# Mutations in a nanobody directed at an HPt domain-containing protein

The starting design was a 126-residue nanobody (VHH) that the model could not place with confidence on its target, an HPt domain-containing protein from Flavobacteriales. All structures and binding outcomes described here came from a structure prediction model, and none was measured experimentally.

Target sequence, possibly a single domain of the protein: MDKHYDLTYLHQVFHGQEAKVRRIVALFVARAEVLDRQMMSCIRQSRLFDLHPVATTLSAGVRMLGLTSLESLVQDIERCSKERVDMHRLPALVSQLHGSLNAVCQSMSQDLARS

Starting design: QVQLVESGGGLVQAGGSLRLSCAVSGRTSSINAMGWFRQAPGKEREFVATINVEFDITLYADSVKGRFTISRDTAKNMVFLQMNSLKIEDTALYYCAVSRRDVFFLGLSPGEYDYWGQGTQVTVSS

A model of the two together, with the target as the first chain:
């Protein structure tokens, strides 16, 4: 299986402080769940413009953890919601993100439990 | 309940230096992050530098690493941005920001900050 995330950046920033890196990964898992619920709520309520700030916030975590497989998906959600183009794609994009994000967060949770 | 006032902006030639200051007042307890962002006309506000108090680290945008230094004076509730070797592309409205709530990640996104100043203009000429 391909590695879903990359901790190289965090290890560089927190050299020698593994407990802080583990805490940030745990924090990402918890807060990504909140953002995922917010995005799905935006879709259910047809509040498509409200997706932009949520996607922008998630994009920061995606870059921090080297989640390259999610990067273009989050960027598409950001672009569509900010620029108000191809907005009919947003429900499918958010649904795809929900599945991919859950898979990544499960992998992180398993790694935190084994370390 | 937190107020931020930036100062120190102005017109400077490329290669020059400026020091921005941000006075933080009001309920300043439990500040979790302090940062500088900038916005050029027609562009989104972008990250420049942050002090993340929770994780005791300082982070910079790649475009300013080695040229800009963020610092703080906790006793005076001041945040500073020393900007050296300024380039024309550094021209922007510079904002100070703080967060009293949990910083969602590392403080690299504007959405992680709940208090903002009005901005101070930095214009770099050739």
């Amino acid at each position: 299986m391909d590695k879903h995330y990359d901790l190289t950046y965090l290890h560089q920033v927190f050299h020698g402080q593994e407990a802080k890196v583990r805490r940030i990964v745990a924090l990402f898992v918890a807060r990504a769940e909140v953002l995922d619920r917010q995005m799905m709520s935006c879709i259910r309520q047809s509040r498509l413009f409200d997706l932009h700030p949520v996607a922008t916030t998630l994009s920061a975590g995606v870059r921090m953890l080297g989640l390259t497989s999610l990067e273009s998906l989050v960027q598409d959600i950001e672009r569509c919601s900010k620029e108000r183009v191809d907005m009919h794609r947003l429900p499918a994009l958010v649904s795809q993100l929900h599945g991919s994000l859950n898979a990544v967060c499960q992998s992180m949770s398993q790694d935190l439990a084994r370390s | 309940q937190v107020q931020l006032v930036e100062s120190g902006g102005g017109l400077v030639q490329a290669g020059g230096s400026l020091r921005l200051s941000c006075a933080v007042s009001g309920r300043t307890s439990s500040i979790n992050a302090m940062g500088w962002f900038r916005q050029a006309p027609g562009k989104e506000r972008e990250f420049v530098a942050t002090i993340n108090v929770e994780f005791d680290i300082t982070l910079y945008a790649d475009s300013v690493k080695g040229r800009f230094t963020i610092s703080r004076d906790t006793a005076k509730n001041m945040v500073f941005l020393q900007m050296n070797s300024l380039k024309i592309e550094d021209t922007a409205l510079y904002y100070c920001a703080v967060s009293r709530r949990d910083v969602f990640f590392l403080g690299l996104s504007p959405g992680e900050y709940d208090y903002w100043g009005q901005g101070t203009q930095v214009t770099v000429s050739s």

Residues are numbered sequentially along each chain, not by an antibody scheme. Each candidate was made from the current lead, the best design up to that point, and compared with it.

## F105Y

The mutation F105Y, in the binder's CDR3 loop, was expected to hurt, and the starting design remained the current lead. It added a hydroxyl to an aromatic ring. Neither version had a reliable position on the target, so contacts could not explain the difference.

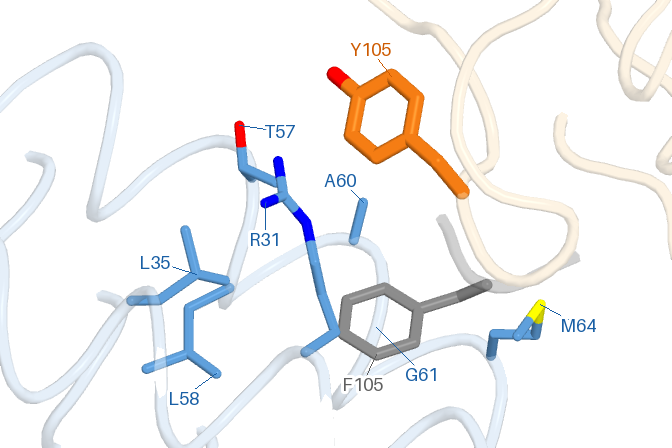
F105Y, with the old side chain in gray, the new one in orange, and target residues including Arg31, Leu35, Thr57 and Met64 in blue. Each close-up shows one of several predicted models, with close polar atoms joined by dashes; a bond that most other predictions lack is treated as absent in the text.

## F104E

F104E, one position earlier in CDR3, made the nanobody more likely to bind, by the model, and this candidate became the current lead. The binder now took up a defined position, with Glu104 against target Leu27. The new carboxylate may have suited the nearby target Arg31, although there was no dependable earlier pose for comparison.

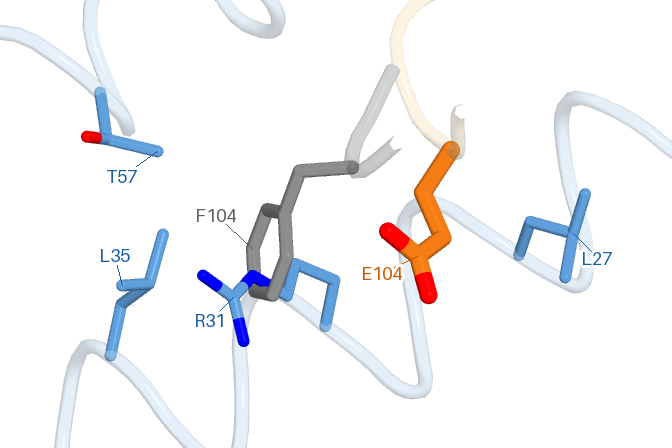
F104E beside target Leu27, Arg31, Leu35 and Thr57.

## I57D and L108A

Pairing I57D in CDR2 with L108A in CDR3 left predicted binding about the same, and neither was kept. Binder Ile57 had rested on target Val13 and Phe14, whereas the charged Asp57 found no stable partner. Binder Leu108 had made no consistent contact, but Ala108 met target Phe14 and formed a backbone hydrogen bond to target Tyr9. The binder also sat differently, so a gain at one site may have offset a loss at the other.

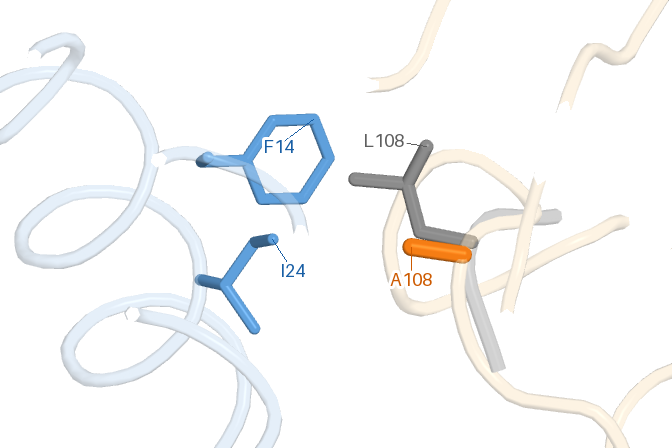
L108A near target Phe14 and Ile24, with the old binder laid onto the new pose.

## L108Q

By the model, the candidate carrying L108Q in CDR3 was less likely to bind, and it was discarded. Although Leu108 had no lasting contact with the target, the polar glutamine left the binder's placement uncertain. The contacts did not account for this, and an effect on loop shape was only a possibility.

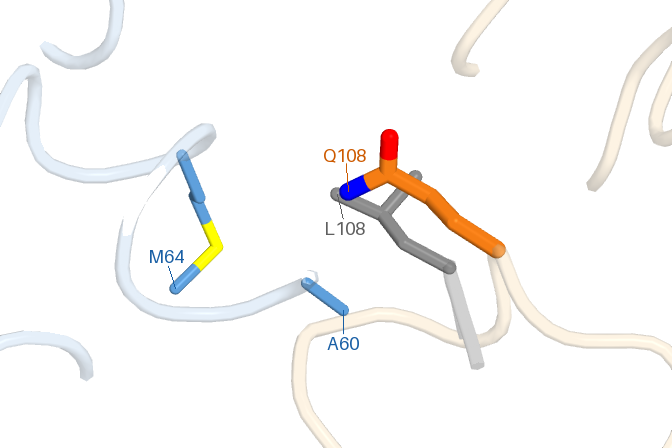
L108Q with target Ala60 and Met64.

## F55Y and I57V

The conservative CDR2 mutations F55Y and I57V made little difference to predicted binding, so the current lead stood. Binder Phe55 had lain among target Phe14, Lys20, Arg23 and Ile24, with a backbone hydrogen bond to Lys20. Tyr55 lost the Lys20 interactions but retained the rest, and Val57 still reached target Val13 and Phe14.

Elsewhere, binder Leu59 and Lys65 came against target Tyr9, and binder Tyr60 gained a backbone hydrogen bond to it. Keeping an aromatic ring and a branched hydrocarbon probably preserved the essential fit.

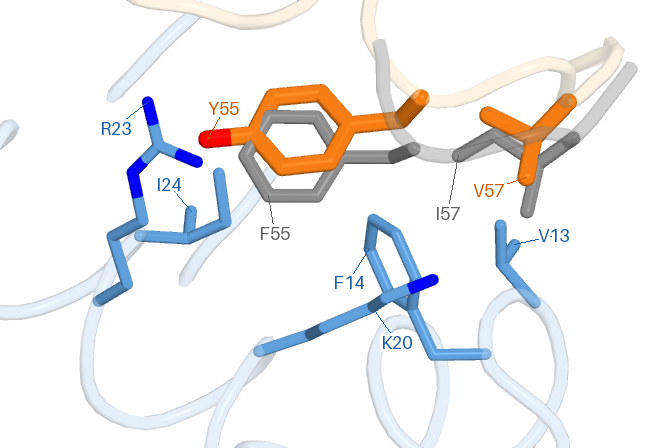
F55Y and I57V among target Val13, Phe14, Lys20, Arg23 and Ile24.

## F55I

Placing isoleucine at the same CDR2 site, F55I, was expected to hurt and was not adopted. Without the ring between target Phe14, Lys20, Arg23 and Ile24, the model no longer settled on a pose. Hydrophobicity alone seemed insufficient, perhaps because a branched chain lacks the broad, flat face shared by phenylalanine and tyrosine.

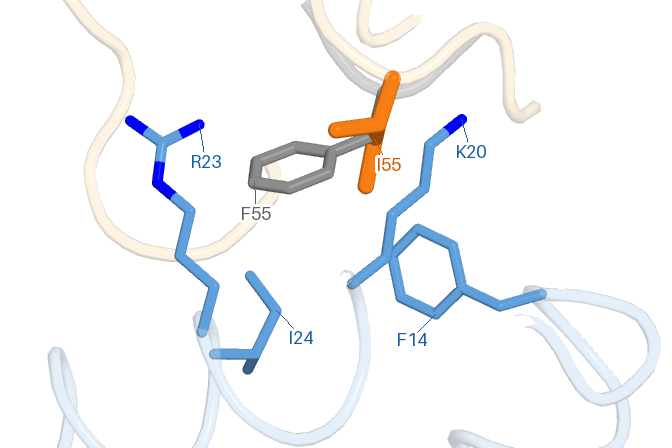
F55I laid onto the earlier design's pose, with target Phe14, Lys20, Arg23 and Ile24.

## E54K

The charge reversal E54K in CDR2 made binding less likely in the model, and glutamate was retained. Binder Glu54 had lain against target Arg23 and formed a salt bridge with it, while the lysine variant could not be placed reliably. Exchanging an attraction for a likely repulsion was a plausible cause.

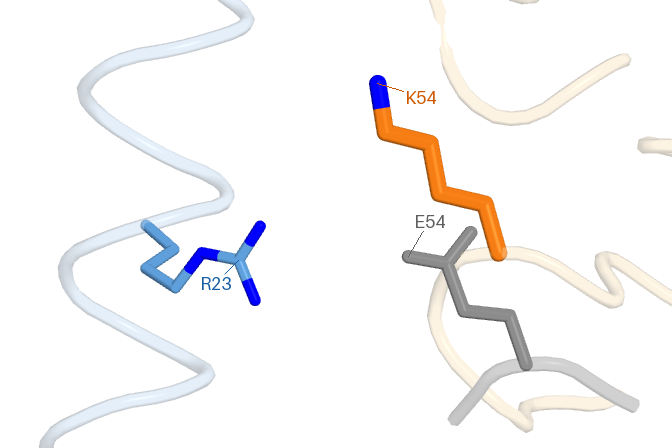
E54K next to target Arg23.

## F55P

With F55P in CDR2, the nanobody was far less likely to bind, by the model, and the candidate was dropped. No convincing pose remained once the ring against target Phe14, Lys20, Arg23 and Ile24 was gone. Proline also restricts the backbone and lacks an amide hydrogen, so it may have disturbed both the loop and its hydrogen bond to target Lys20. That would fit a heavier penalty than isoleucine incurred.

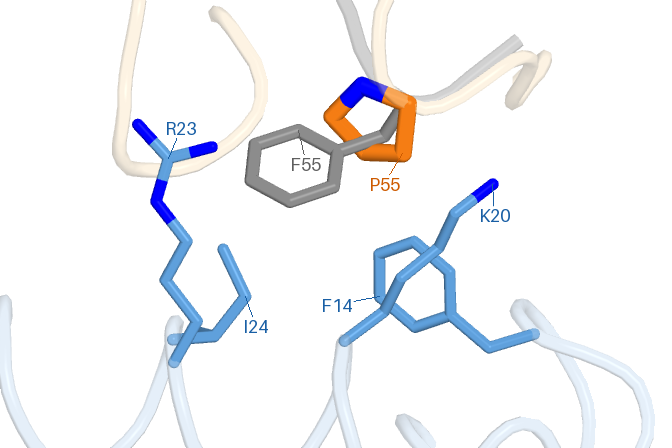
F55P superposed on the earlier design's pose, with target Phe14, Lys20, Arg23 and Ile24.

## S109P

S109P, in CDR3, was expected to hurt greatly, and the current lead was unchanged. Binder Ser109 had only grazed target Thr57 and Ala60, yet the proline variant had no well-defined position. Such light contacts seemed too minor to explain the loss, which suggested a constraint on backbone shape or available space.

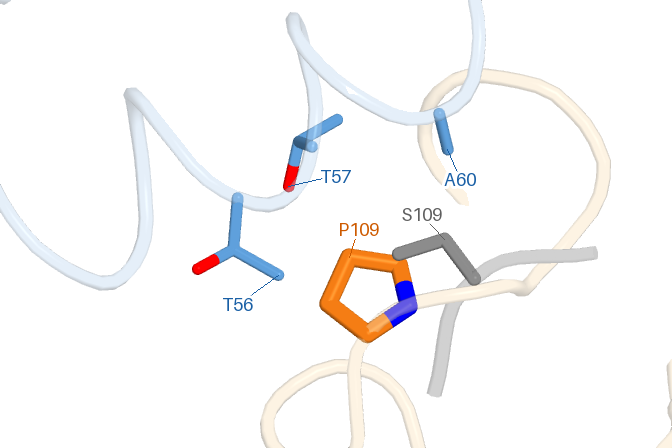
S109P near target Thr56, Thr57 and Ala60.

## E54P

The model rated the CDR2 candidate E54P less likely to bind, and it was set aside. Proline removed the carboxylate that had paired with target Arg23, and the pose became uncertain. The missing salt bridge, a stiffer loop, or both could have been responsible.

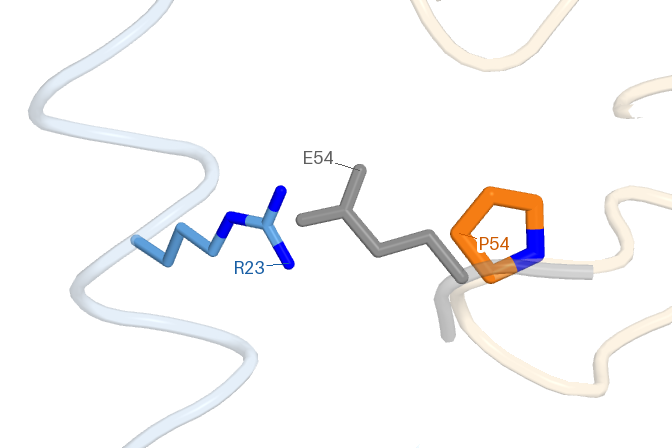
E54P alongside target Arg23.

## L108W

Enlarging a CDR3 side chain through L108W was expected to hurt, so leucine stayed. Leu108 had no persistent target contact to lose, but with tryptophan the model could not position the binder. As with glutamine, the contacts gave no explanation. The loop may have accommodated modest aliphatic residues more easily than polar or bulky ones.

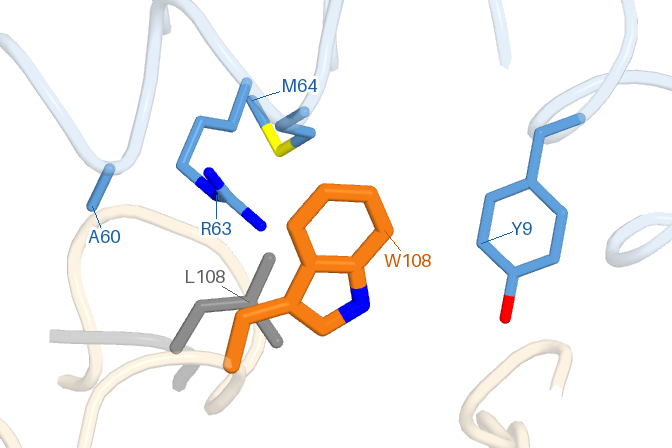
L108W with target Tyr9, Ala60, Arg63 and Met64.

## L59V

L59V in CDR2 lowered the modelled likelihood of binding and was not carried forward. Binder Leu59 had leaned on target Val13, whereas the valine variant lacked a trustworthy pose. Valine is shorter and branches closer to the backbone, so it may have failed to reach this hydrophobic partner.

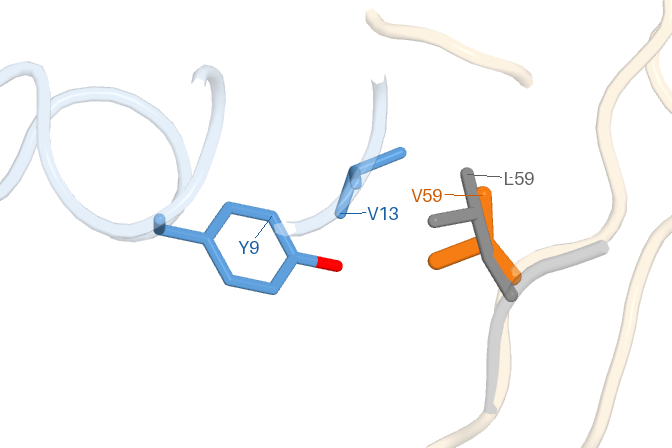
L59V beside target Tyr9 and Val13.

## E54Q and F105L

Together, E54Q in CDR2 and F105L in CDR3 made the nanobody far more likely to bind, by the model, and both joined F104E in the current lead. Binder Gln54 gave up the salt bridge and only brushed target Arg23 and Leu27. Binder Phe105 had contacted target Phe28, Arg31, Leu35, Thr57 and Gly61; Leu105 kept Phe28 and Thr57 and reached Ala60 and Met64.

Binder Asp102 also gained contact with target Leu27, while binder Ile57 lost target Val13. Like charges drew close as well, binder Glu44 to target Glu78 and binder Arg101 to target Arg31. A better fit of the flexible leucine may have outweighed these apparent costs, but this candidate could not separate the two mutations.

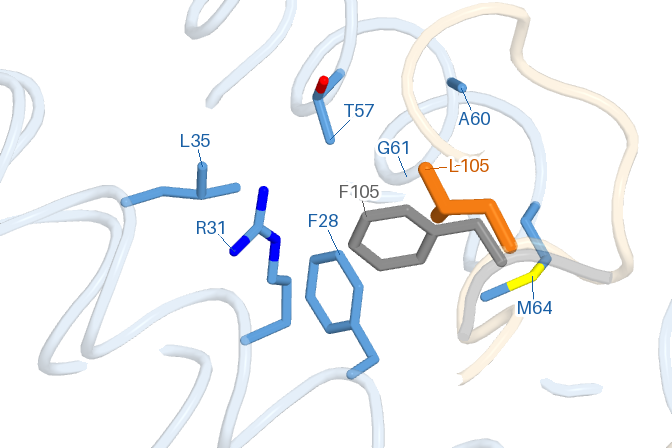
F105L among target Phe28, Arg31, Leu35, Thr57, Ala60, Gly61 and Met64.

## E104Y

The CDR3 mutation E104Y was expected to help, and it entered the current lead. By this stage binder Glu104 lay against target Leu27, Phe28 and Arg31, forming a salt bridge with the arginine. Tyr104 kept those neighbours and added target Thr57, at the cost of the bridge.

Broader packing apparently outweighed the charge pair. Since glutamate had earlier improved on phenylalanine, a polar tip may also have mattered, although the two aromatic residues were never compared in the same background.

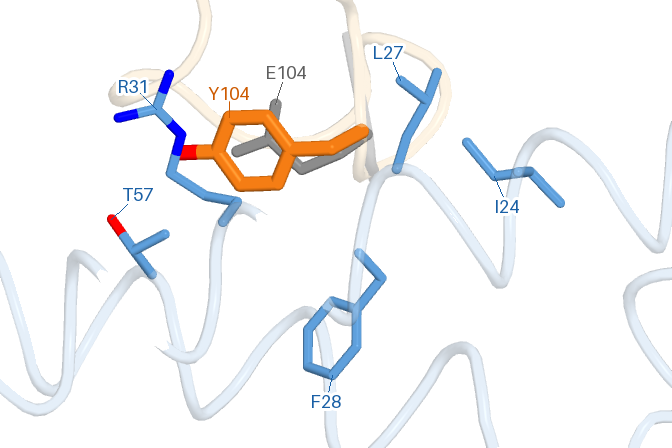
E104Y with target Ile24, Leu27, Phe28, Arg31 and Thr57.

## L105F

Restoring phenylalanine in CDR3 through L105F left the candidate far less likely to bind, by the model, so leucine was kept. The ring retained target Phe28, Thr57 and Ala60 but exchanged Met64 for Leu35 and Gly61. Binder Tyr104 also lost target Thr57, which suggested that the adjacent rings crowded each other. This reversion isolated a large predicted benefit of Leu105 in this background.

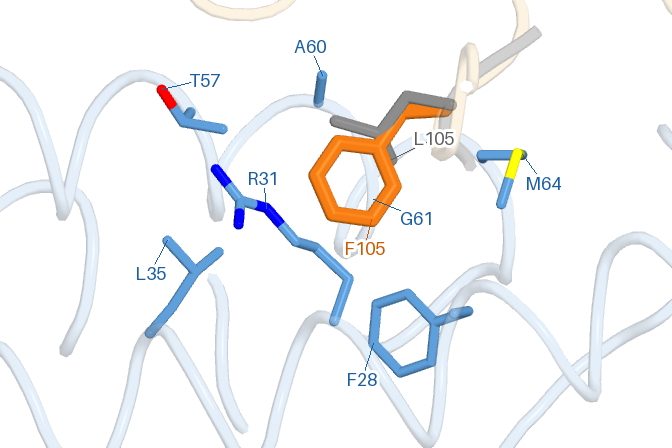
L105F amid target Phe28, Arg31, Leu35, Thr57, Ala60, Gly61 and Met64.

## S109I

S109I in CDR3 was expected to hurt severely and was rejected. Binder Ser109 had made only glancing contact with target Thr57, and isoleucine left the model unsure where the binder sat. Taken with the proline result, this suggested that the position needed a small or polar residue that left the backbone free.

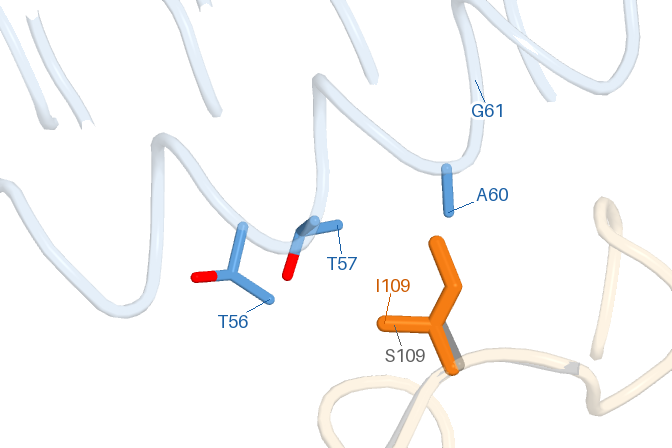
S109I laid onto the earlier design's pose, with target Thr56, Thr57, Ala60 and Gly61.

## Y104V and L105F

The CDR3 pair Y104V and L105F made binding less likely in the model, and the current lead was retained. Binder Val104 still met target Leu27, Phe28 and Arg31 but not Thr57. Binder Phe105 lost target Met64 and gained Arg31 and Gly61. Elsewhere, binder Phe55 no longer packed against target Lys20, nor binder Asp102 against target Leu27.

The penalty was smaller than for L105F alone, perhaps because valine left more room for the ring. Its effect beside leucine was not tested.

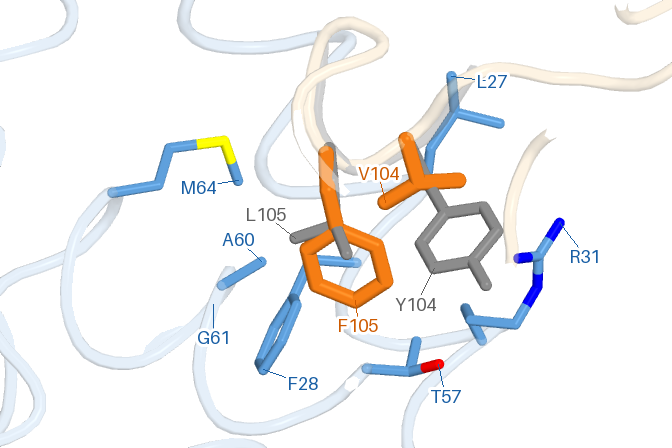
Y104V and L105F with target residues including Leu27, Phe28, Arg31, Thr57 and Met64.

## The design carrying E54Q, F104Y and F105L

The best design overall differed from the start by E54Q, F104Y (reached through glutamate) and F105L. By the model it was far more likely to bind than the starting design, although its interface was predicted with only moderate confidence.

Final design: QVQLVESGGGLVQAGGSLRLSCAVSGRTSSINAMGWFRQAPGKEREFVATINVQFDITLYADSVKGRFTISRDTAKNMVFLQMNSLKIEDTALYYCAVSRRDVYLLGLSPGEYDYWGQGTQVTVSS

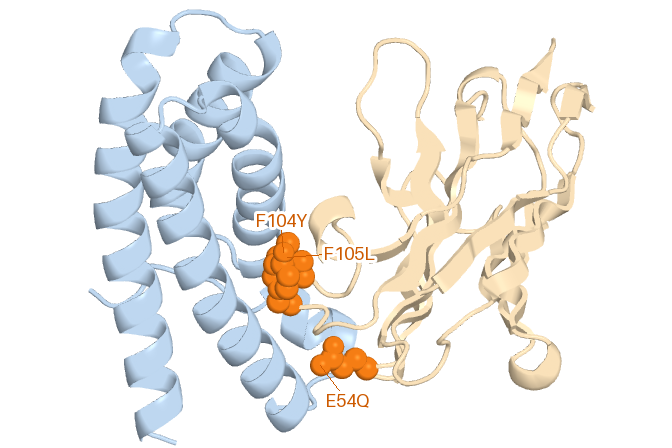
The whole final complex, with the target in pale blue, the binder in pale orange and the side chains that differ from the start as orange spheres.

## What the predictions favored

The predictions favored a largely hydrophobic binder surface laid across the target's helices. In CDR3, this meant tyrosine at 104 against target Leu27, Phe28, Arg31 and Thr57, and leucine at 105 against target Phe28, Thr57, Ala60 and Met64. Binder Leu106 lay among target Tyr9, Leu10, Phe14, Ile24 and Met64, while framework Glu44 formed a salt bridge with target Lys82 and a hydrogen bond to target His52. Neither was mutated, so their importance was inferred from the structure alone.

In CDR2, the model preferred an aromatic ring at 55, set among target Phe14, Lys20, Arg23, Ile24 and Leu27, and the reach of leucine at 59 toward target Val13. Binder position 57, beside target Phe14, appeared more tolerant, though it was changed only in paired mutations. The best design managed without salt bridges to target Arg23 and Arg31, with neutral glutamine at binder position 54.

The binder substitutions to avoid, by these predictions, were lysine or proline at 54, isoleucine or proline at 55, valine at 59, an aromatic ring at 105, and glutamine or tryptophan at 108. Position 109 was best left as a small serine: despite its light contact with the target, both proline and isoleucine were expected to hurt greatly.